Interviewer: The target is a type II secretion system chaperone protein, or possibly one domain of it: MTQIYDASPKELAAMAQRYLRDGILSRATYCYERLMYLGCLRRTGYLRLALVYTKQGKDNAAERVLNRYRAIYKY

The starting binder is a nanobody: QVQLQESGGGLVQPGGSLRLSCAASGDISNILLVGWYRQSPGKQRELVATIRPSGIKDHVYSVKGRFTISRENAKNAWYLQMNSLKPEDTGVYYCHALSVDTGDSWGQGTQVTVSS

In silico complex, binder last:
Amino acid sequence: MTQIYDASPKELAAMAQRYLRDGILSRATYCYERLMYLGCLRRTGYLRLALVYTKQGKDNAAERVLNRYRAIYKY
Amino acid sequence: QVQLQESGGGLVQPGGSLRLSCAASGDISNILLVGWYRQSPGKQRELVATIRPSGIKDHVYSVKGRFTISRENAKNAWYLQMNSLKPEDTGVYYCHALSVDTGDSWGQGTQVTVSS
């Protein structure tokens, strides 16, 4: 099992999905935030990070991520 | 997929009111954001208001104090209450939903016409 702190972007994405599925929200948050910092967070990753923040009651953080999503993927 | 159906549009005099409704069906379990957009002839579609699952609302400056987005409790229906309507509010109003699993979904739109 790859340690979260040594994980590549690809490994971080897979771990984030597993943590989210298992309800381990703090570790899912770390993985998605790390991906975002590295410039490796993809379209669905923004939505999943917003979901994770929403589940934690972190409404301001969810709003910031959704605003970034909308700025990148304009309608 | 999330399916959205708008209703409640129509012709109204300046200063009047309308209430738009948006009913959602399909895979609605992970909706992150619902919004209303509008499009006037010859113009780009523009955001009007959004609401999040927590109930947090945001309205664009031009409609603040006049329009209110809301959600029906325990239902998958959203509303836009439009008061003090002006001719510049004329356009087609679209309901939009953003879901983790299915991405963006749009309704067919409902026409709002404000004229004397």
């Amino acid at each position: 099992m790859t340690q979260i702190y040594d994980a590549s972007p690809k490994e971080l994405a897979a771990m984030a999905q597993r943590y989210l599925r298992d309800g381990i929200l703090s570790r899912a948050t770390y993985c998605y935030e790390r991906l975002m910092y590295l410039g490796c967070l993809r379209r669905t990753g923004y939505l999943r990070l917003a979901l994770v923040y929403t589940k934690q009651g972190k409404d301001n953080a969810a709003e910031r991520v959704l605003n970034r999503y909308r700025a990148i993927y304009k309608y | 997929q999330v399916q959205l159906q708008e209703s409640g549009g129509g012709l109204v005099q300046p200063g009047g009111s309308l209430r738009l409704s948006c009913a959602a069906s399909g895979d609605i379990s992970n909706i992150l954001l619902v919004g209303w957009y509008r499009q006037s002839p010859g113009k780009q579609r523009e955001l009007v208001a959004t609401i999040r699952p927590s109930g947090i609302k945001d309205h664009v400056y031009s409609v603040k104090g006049r329009f209110t987005i809301s959600r029906e409790n325990a239902k998958n229906a959203w509303y836009l209450q439009m008061n003090s309507l002006k001719p510049e509010d004329t356009g087609v109003y679209y309901c939009h939903a953003l879901s983790v699993d299915t991405g963006d979904s749009w309704g067919q739109g409902t026409q709002v016409t404000v004229s004397s």

How does it sit?

Designer: Against a mostly helical surface, though every structure and outcome here is computed rather than measured. Numbering is sequential along each chain. The binder's Leu32 in CDR1 and Leu98 and Val100 in CDR3 cover a hydrophobic patch around the target's Leu47. Its Arg52 in CDR2 pairs with the target's Glu63, and its Asp104 with the target's Arg43. Its His96 and framework Trp106 flank the target's Tyr75.

Interviewer: We substitute binder residues, name their partners on the target, and call the best design so far the template. First come L33R and I56V. Leu33 in CDR1 grazes Arg70, and Ile56 in CDR2 rests on Asp59. Is this variant worth pursuing?

Designer: Yes, it is predicted to bind better and becomes the template. Arg33 forms a salt bridge with Glu63 and lies against Leu66, while Val56 hardly reaches Asp59. The new charge pair may outweigh Arg33's closeness to the positive Arg70 and the loss of Asp104's polar contacts.

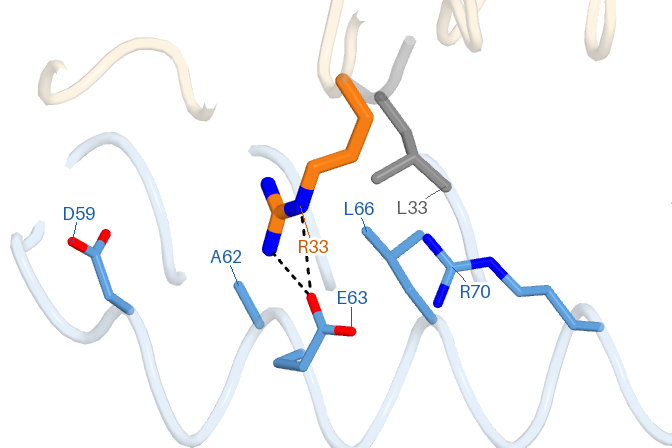
L33R near the target's Glu63, Leu66 and Arg70, with the old side chain gray, the new one orange and target residues blue. In every panel, a dashed line is a polar contact in that particular model; some don't hold up in repeat predictions, and the text doesn't count them.

Interviewer: In CDR3, Leu98 contacts Leu47, Leu66 and Tyr69, and Asp104 contacts Tyr75. Do L98F and D104W weaken binding?

Designer: Yes, severely, in the prediction. No reliable complex emerges. Two larger aromatics may crowd the interface, but neither can be blamed alone.

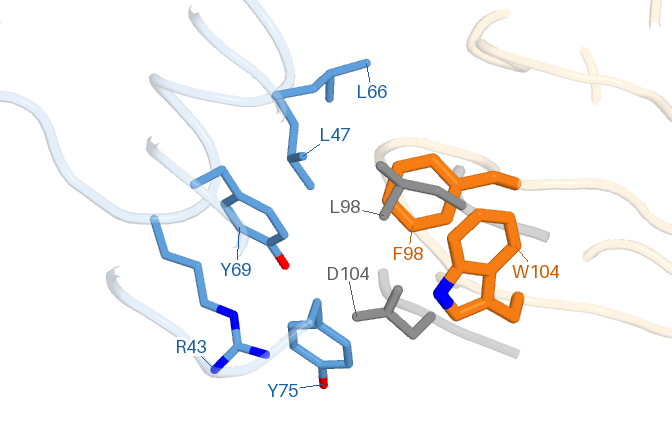
L98F and D104W with the target's Arg43, Leu47, Leu66, Tyr69 and Tyr75.

Interviewer: Arg52 now only brushes Asp59, Asn60 and Glu63. Does R52K outperform the template?

Designer: No, it is predicted to underperform. Lysine just grazes Asp59. The charge is unchanged, so side-chain shape or hydrogen bonding may matter, though such faint contacts explain little.

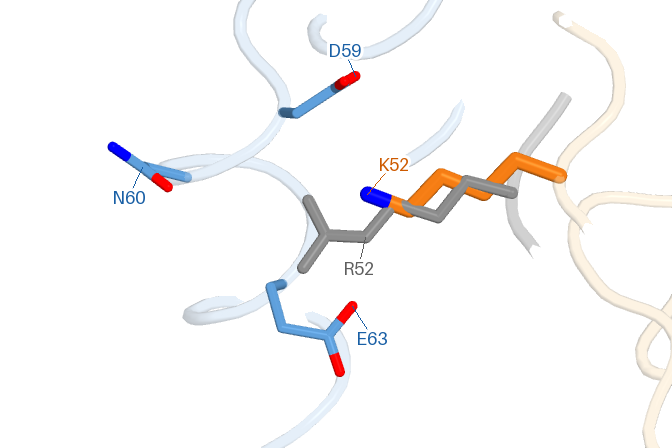
R52K beside the target's Asp59, Asn60 and Glu63.

Interviewer: R52H changes the same arginine, and V100M replaces a valine touching Leu47, Arg48 and Leu51. Is binding lower or higher?

Designer: Much lower, by prediction, with no dependable placement. Methionine may fit the patch less well than a branched side chain, or histidine may be responsible.

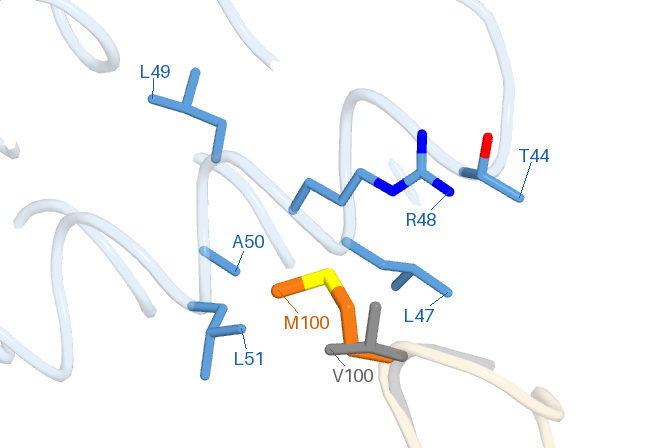
V100M near the target's Leu47, Arg48 and Leu51, with the variant laid onto the template's pose.

Interviewer: Assess L32Q, R52K and S99T together. Leu32 lies against Leu47, Ala50 and Leu51, Arg52 brushes the acidic patch, and Ser99 in CDR3 skims Leu47.

Designer: They are expected to lose affinity, and the binding mode is uncertain. A polar glutamine plausibly suits that hydrophobic patch poorly, but R52K is already unfavorable alone.

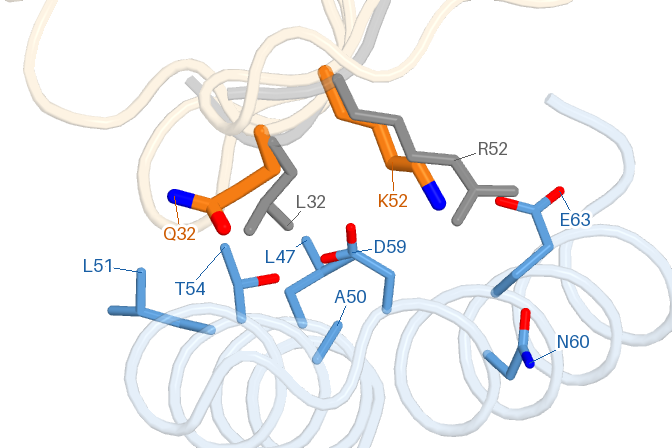
L32Q and R52K near the target's Leu47, Leu51, Asp59 and Glu63, with the variant laid onto the template's pose.

Interviewer: In CDR1, Asn30 grazes Leu51, and Arg33 contacts Glu63 and Leu66. How do N30F and R33I change affinity?

Designer: The prediction is a steep drop, without a trustworthy pose. Isoleucine gives up polar bonding and phenylalanine adds bulk, and either could contribute.

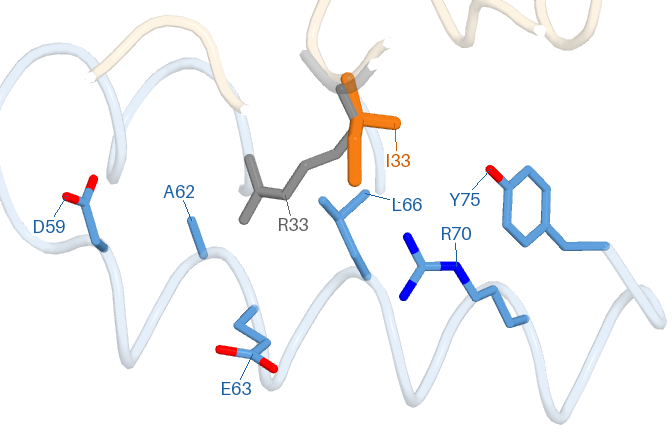
R33I near the target's Glu63, Leu66 and Arg70.

Interviewer: Pro53 in CDR2 rests against Thr54. Is P53M worth pursuing?

Designer: Yes, predicted binding improves, and this is the new template. Met53 keeps Thr54 and reaches Leu51, although Arg33 leaves Leu66. The longer, flexible side chain probably extends the hydrophobic contact.

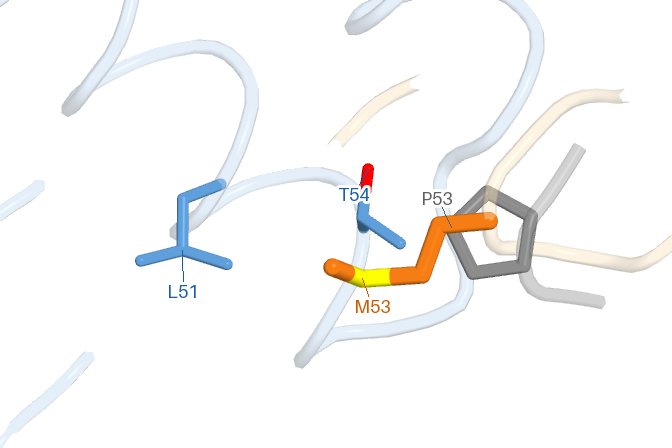
P53M with the target's Leu51 and Thr54.

Interviewer: Gly103 in CDR3 lightly touches Leu47 and Tyr69. Does G103L weaken binding?

Designer: Yes, predicted binding falls sharply, and no convincing pose remains. With its present neighbors, the loop may not accommodate a leucine.

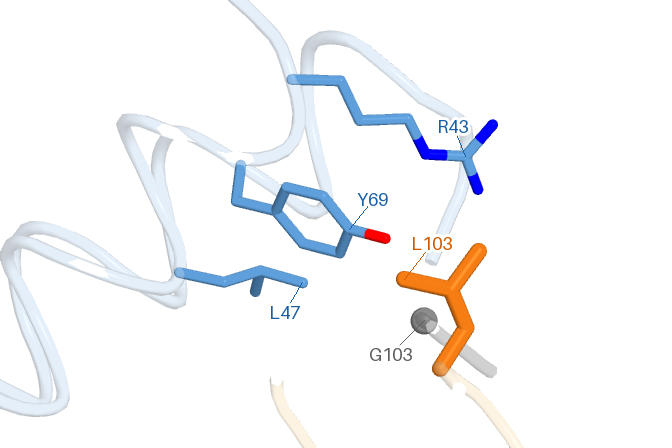
G103L near the target's Arg43, Leu47 and Tyr69.

Interviewer: Ser54 in CDR2 hydrogen-bonds to Asp59, Leu98 contacts Leu47 and Tyr69, and Ser99 skims Leu47. Does the variant with S54D, L98F and S99M beat the template?

Designer: No, it is predicted to fall far short and cannot be placed reliably. Asp54 would face another negative charge. L98F is again part of a large loss, which makes it suspect without isolating it.

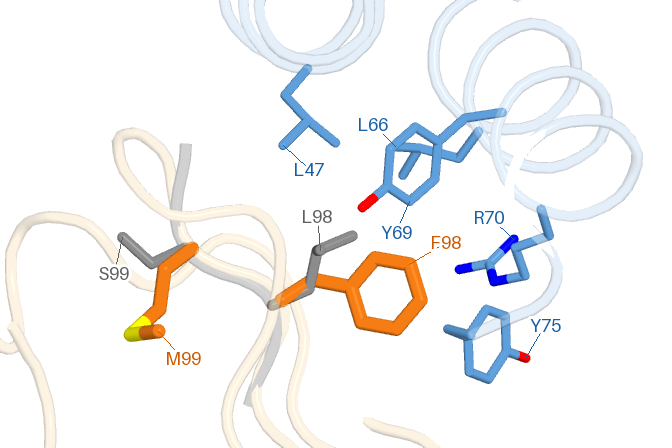
L98F and S99M near the target's Leu47, Leu66 and Tyr69, with the variant laid onto the template's pose.

Interviewer: In this template Asp104 forms a salt bridge with Arg43, hydrogen-bonds to Tyr69 and touches Tyr75. Is binding lower or higher after D104S?

Designer: Neither; the prediction is essentially the same, so the template stays. Serine keeps only a faint touch on Tyr75. Those polar bonds may add little, as often happens where water competes for them.

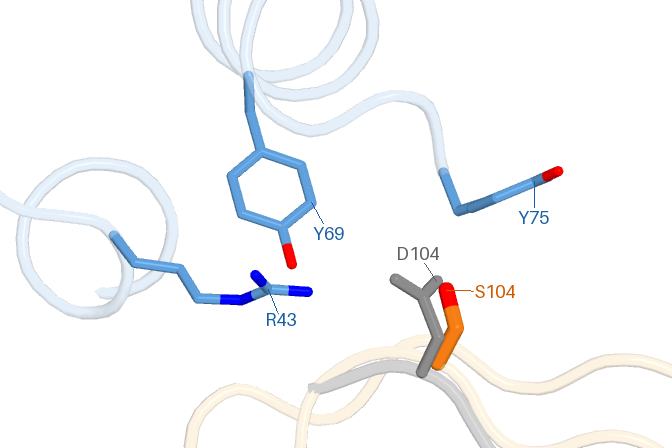
D104S with the target's Arg43, Tyr69 and Tyr75.

Interviewer: Arg33 pairs with Glu63, and Arg52 now pairs with both Asp59 and Glu63. Are R33Y and R52Y likely to gain or lose affinity?

Designer: They are predicted to lose it. Both tyrosines contact Leu66 and hydrogen-bond to Arg70, but the arginines' salt bridges go, as does Ser54's bond to Asp59. The new contacts apparently don't compensate.

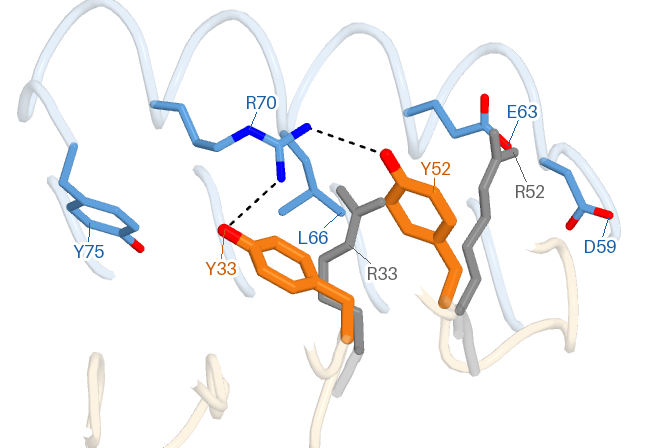
R33Y and R52Y with the target's Asp59, Glu63, Leu66 and Arg70.

Interviewer: Leu32 and Val100 share the patch at Leu47 and Leu51, and Val56 grazes Asp59. How do L32F, V56L and V100I change affinity?

Designer: They greatly lower it in the model, leaving the pose unresolved. All three add bulk. The phenylalanine ring might crowd the patch, but the effects can't be separated.

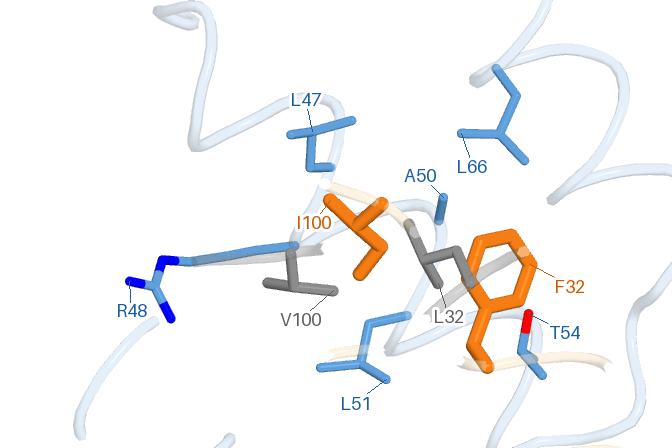
L32F and V100I near the target's Leu47, Arg48, Ala50 and Leu51.

Interviewer: R33N replaces a partner of Glu63, and L98I a partner of Leu47 and Tyr69. Are they worth pursuing?

Designer: Not for binding, which is predicted to be unchanged. Asn33 only brushes Leu66 and Arg70, while Ile98 keeps leucine's contacts and adds Leu66. Either the salt bridge is dispensable or the extra packing offsets its loss.

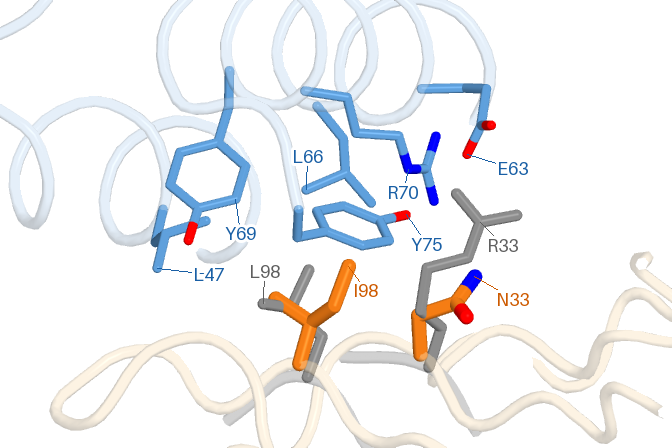
R33N and L98I with the target's Leu47, Glu63, Leu66, Tyr69 and Arg70.

Interviewer: Arg52 pairs with Asp59 and Glu63, and Asp104 with Arg43. Do R52K and D104H weaken binding?

Designer: Yes, the predicted loss is large, with no credible complex. Lysine is unfavorable on its own, and since serine is tolerated at 104, any harm from histidine may reflect its size.

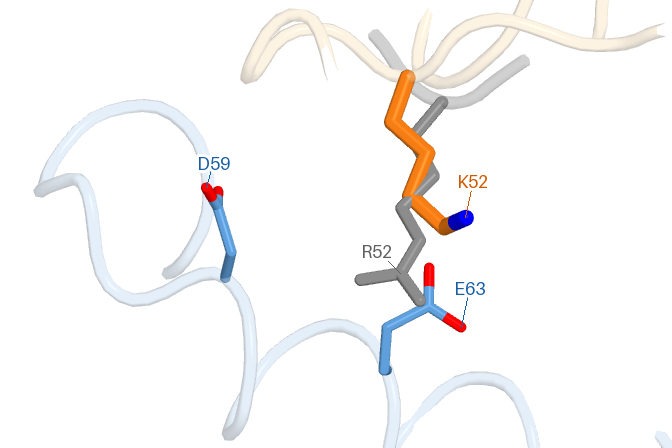
R52K beside the target's Asp59 and Glu63.

Interviewer: R52S and D104S replace those same charged residues, and G103L replaces the glycine near Leu47 and Tyr69. Does this variant outperform the template?

Designer: It does in the prediction, and all three carry forward. Ser52 hydrogen-bonds to Glu63, Leu103 lies against Arg43, and Ser104 bonds to Tyr75's backbone. Arg33 gains Leu66 and Asn67, though Met53 leaves Leu51 and Ser54 loses its hydrogen bond. G103L alone is strongly unfavorable, so the smaller serines may let the loops settle in a way that admits it.

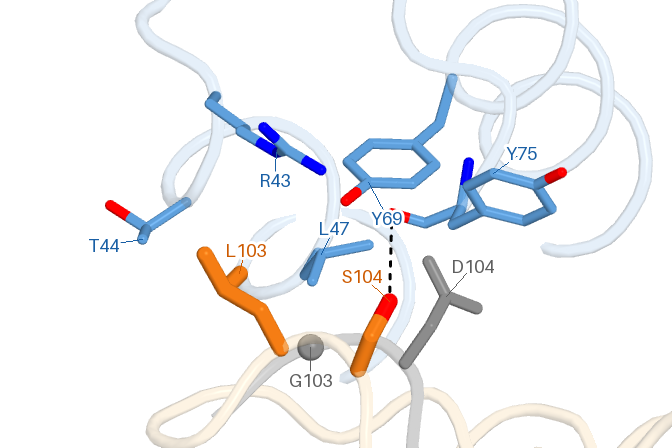
G103L and D104S with the target's Arg43, Leu47, Tyr69 and Tyr75.

Interviewer: Ile28 in CDR1 has no stable contact, and Asp101 in CDR3 forms a salt bridge with Arg48. Is binding lower or higher after I28T and D101E?

Designer: Higher, as computed, making this the template. Neither new residue holds a steady contact. Arg33 trades its Glu63 salt bridge for a bond to Leu66's backbone, Ser54 bonds to Asp59 again, and Val100 loses Leu51. The contacts don't clearly explain the gain.

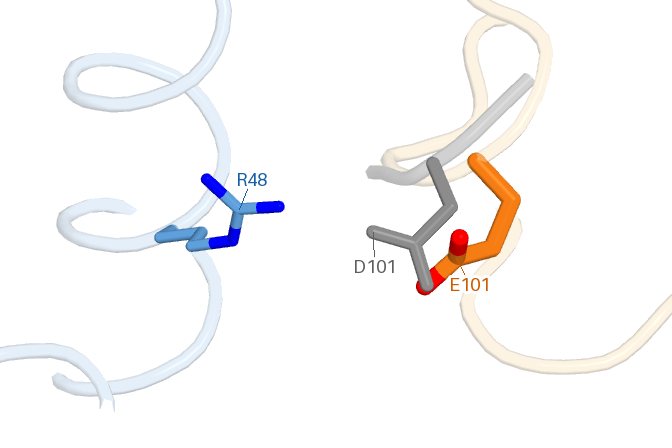
D101E near the target's Arg48.

Interviewer: Ser52 hydrogen-bonds to Glu63, and Val100 now contacts only Leu47. Assess S52T with V100I.

Designer: They are expected to gain affinity, and both are kept. Thr52 rests against Glu63, and Ile100 spans Leu47, Arg48 and Leu51. Arg33 swaps Asn67 for Tyr75's backbone. One extra carbon at each site may fill space better, which hints that V100I was not the main trouble alongside L32F and V56L.

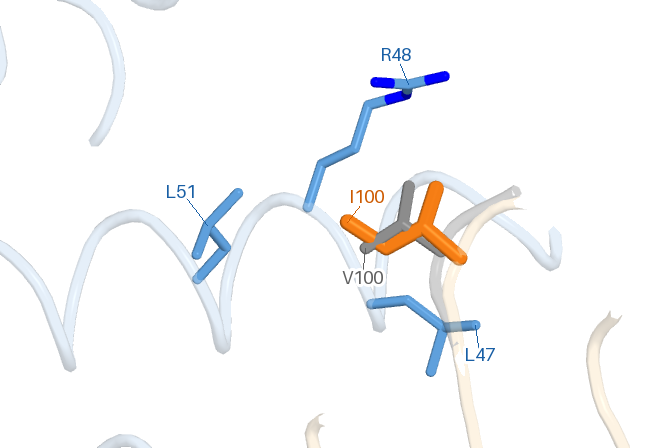
V100I with the target's Leu47, Arg48 and Leu51.

Interviewer: Which design is best overall?

Designer: That last variant, with a confidently modelled interface and far better predicted binding than the start. It carries I28T, L33R, R52T, P53M, I56V, V100I, D101E, G103L and D104S: QVQLQESGGGLVQPGGSLRLSCAASGDTSNILRVGWYRQSPGKQRELVATITMSGVKDHVYSVKGRFTISRENAKNAWYLQMNSLKPEDTGVYYCHALSIETLSSWGQGTQVTVSS

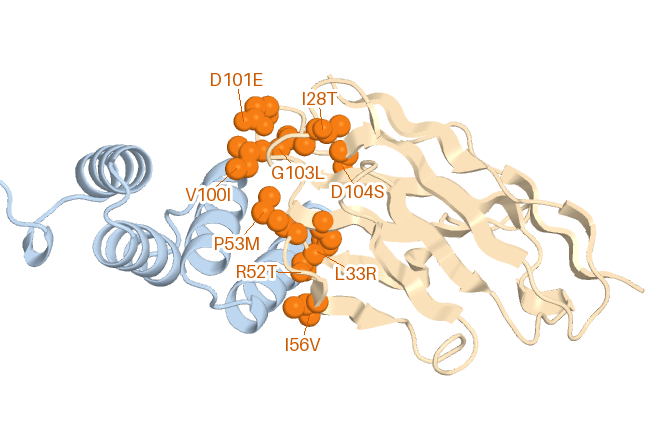
The final complex, with the target pale blue, the binder pale orange and side chains that differ from the start as orange spheres.

Interviewer: What does this target want from a binder?

Designer: The predictions favor aliphatic side chains at binder positions 32, 53, 98 and 100, covering the target's Leu47, Leu51, Thr54, Leu66 and Tyr69. The binder's Tyr37, His96 and Trp106 surround the target's Tyr75, and its Arg33 reaches the backbone of the target's Leu66 and Tyr75.

Facing the target's Asp59 and Glu63, they favor small hydroxyl-bearing residues at 52 and 54, and several salt bridges appear expendable. Leucine at 103 is favored only in combination, having entered with serines at 52 and 104.

Avoid lysine at 52. Be wary of aromatics at 32, 33, 52, 98 and 104 and of an acid at 54, although those were tested only alongside other substitutions.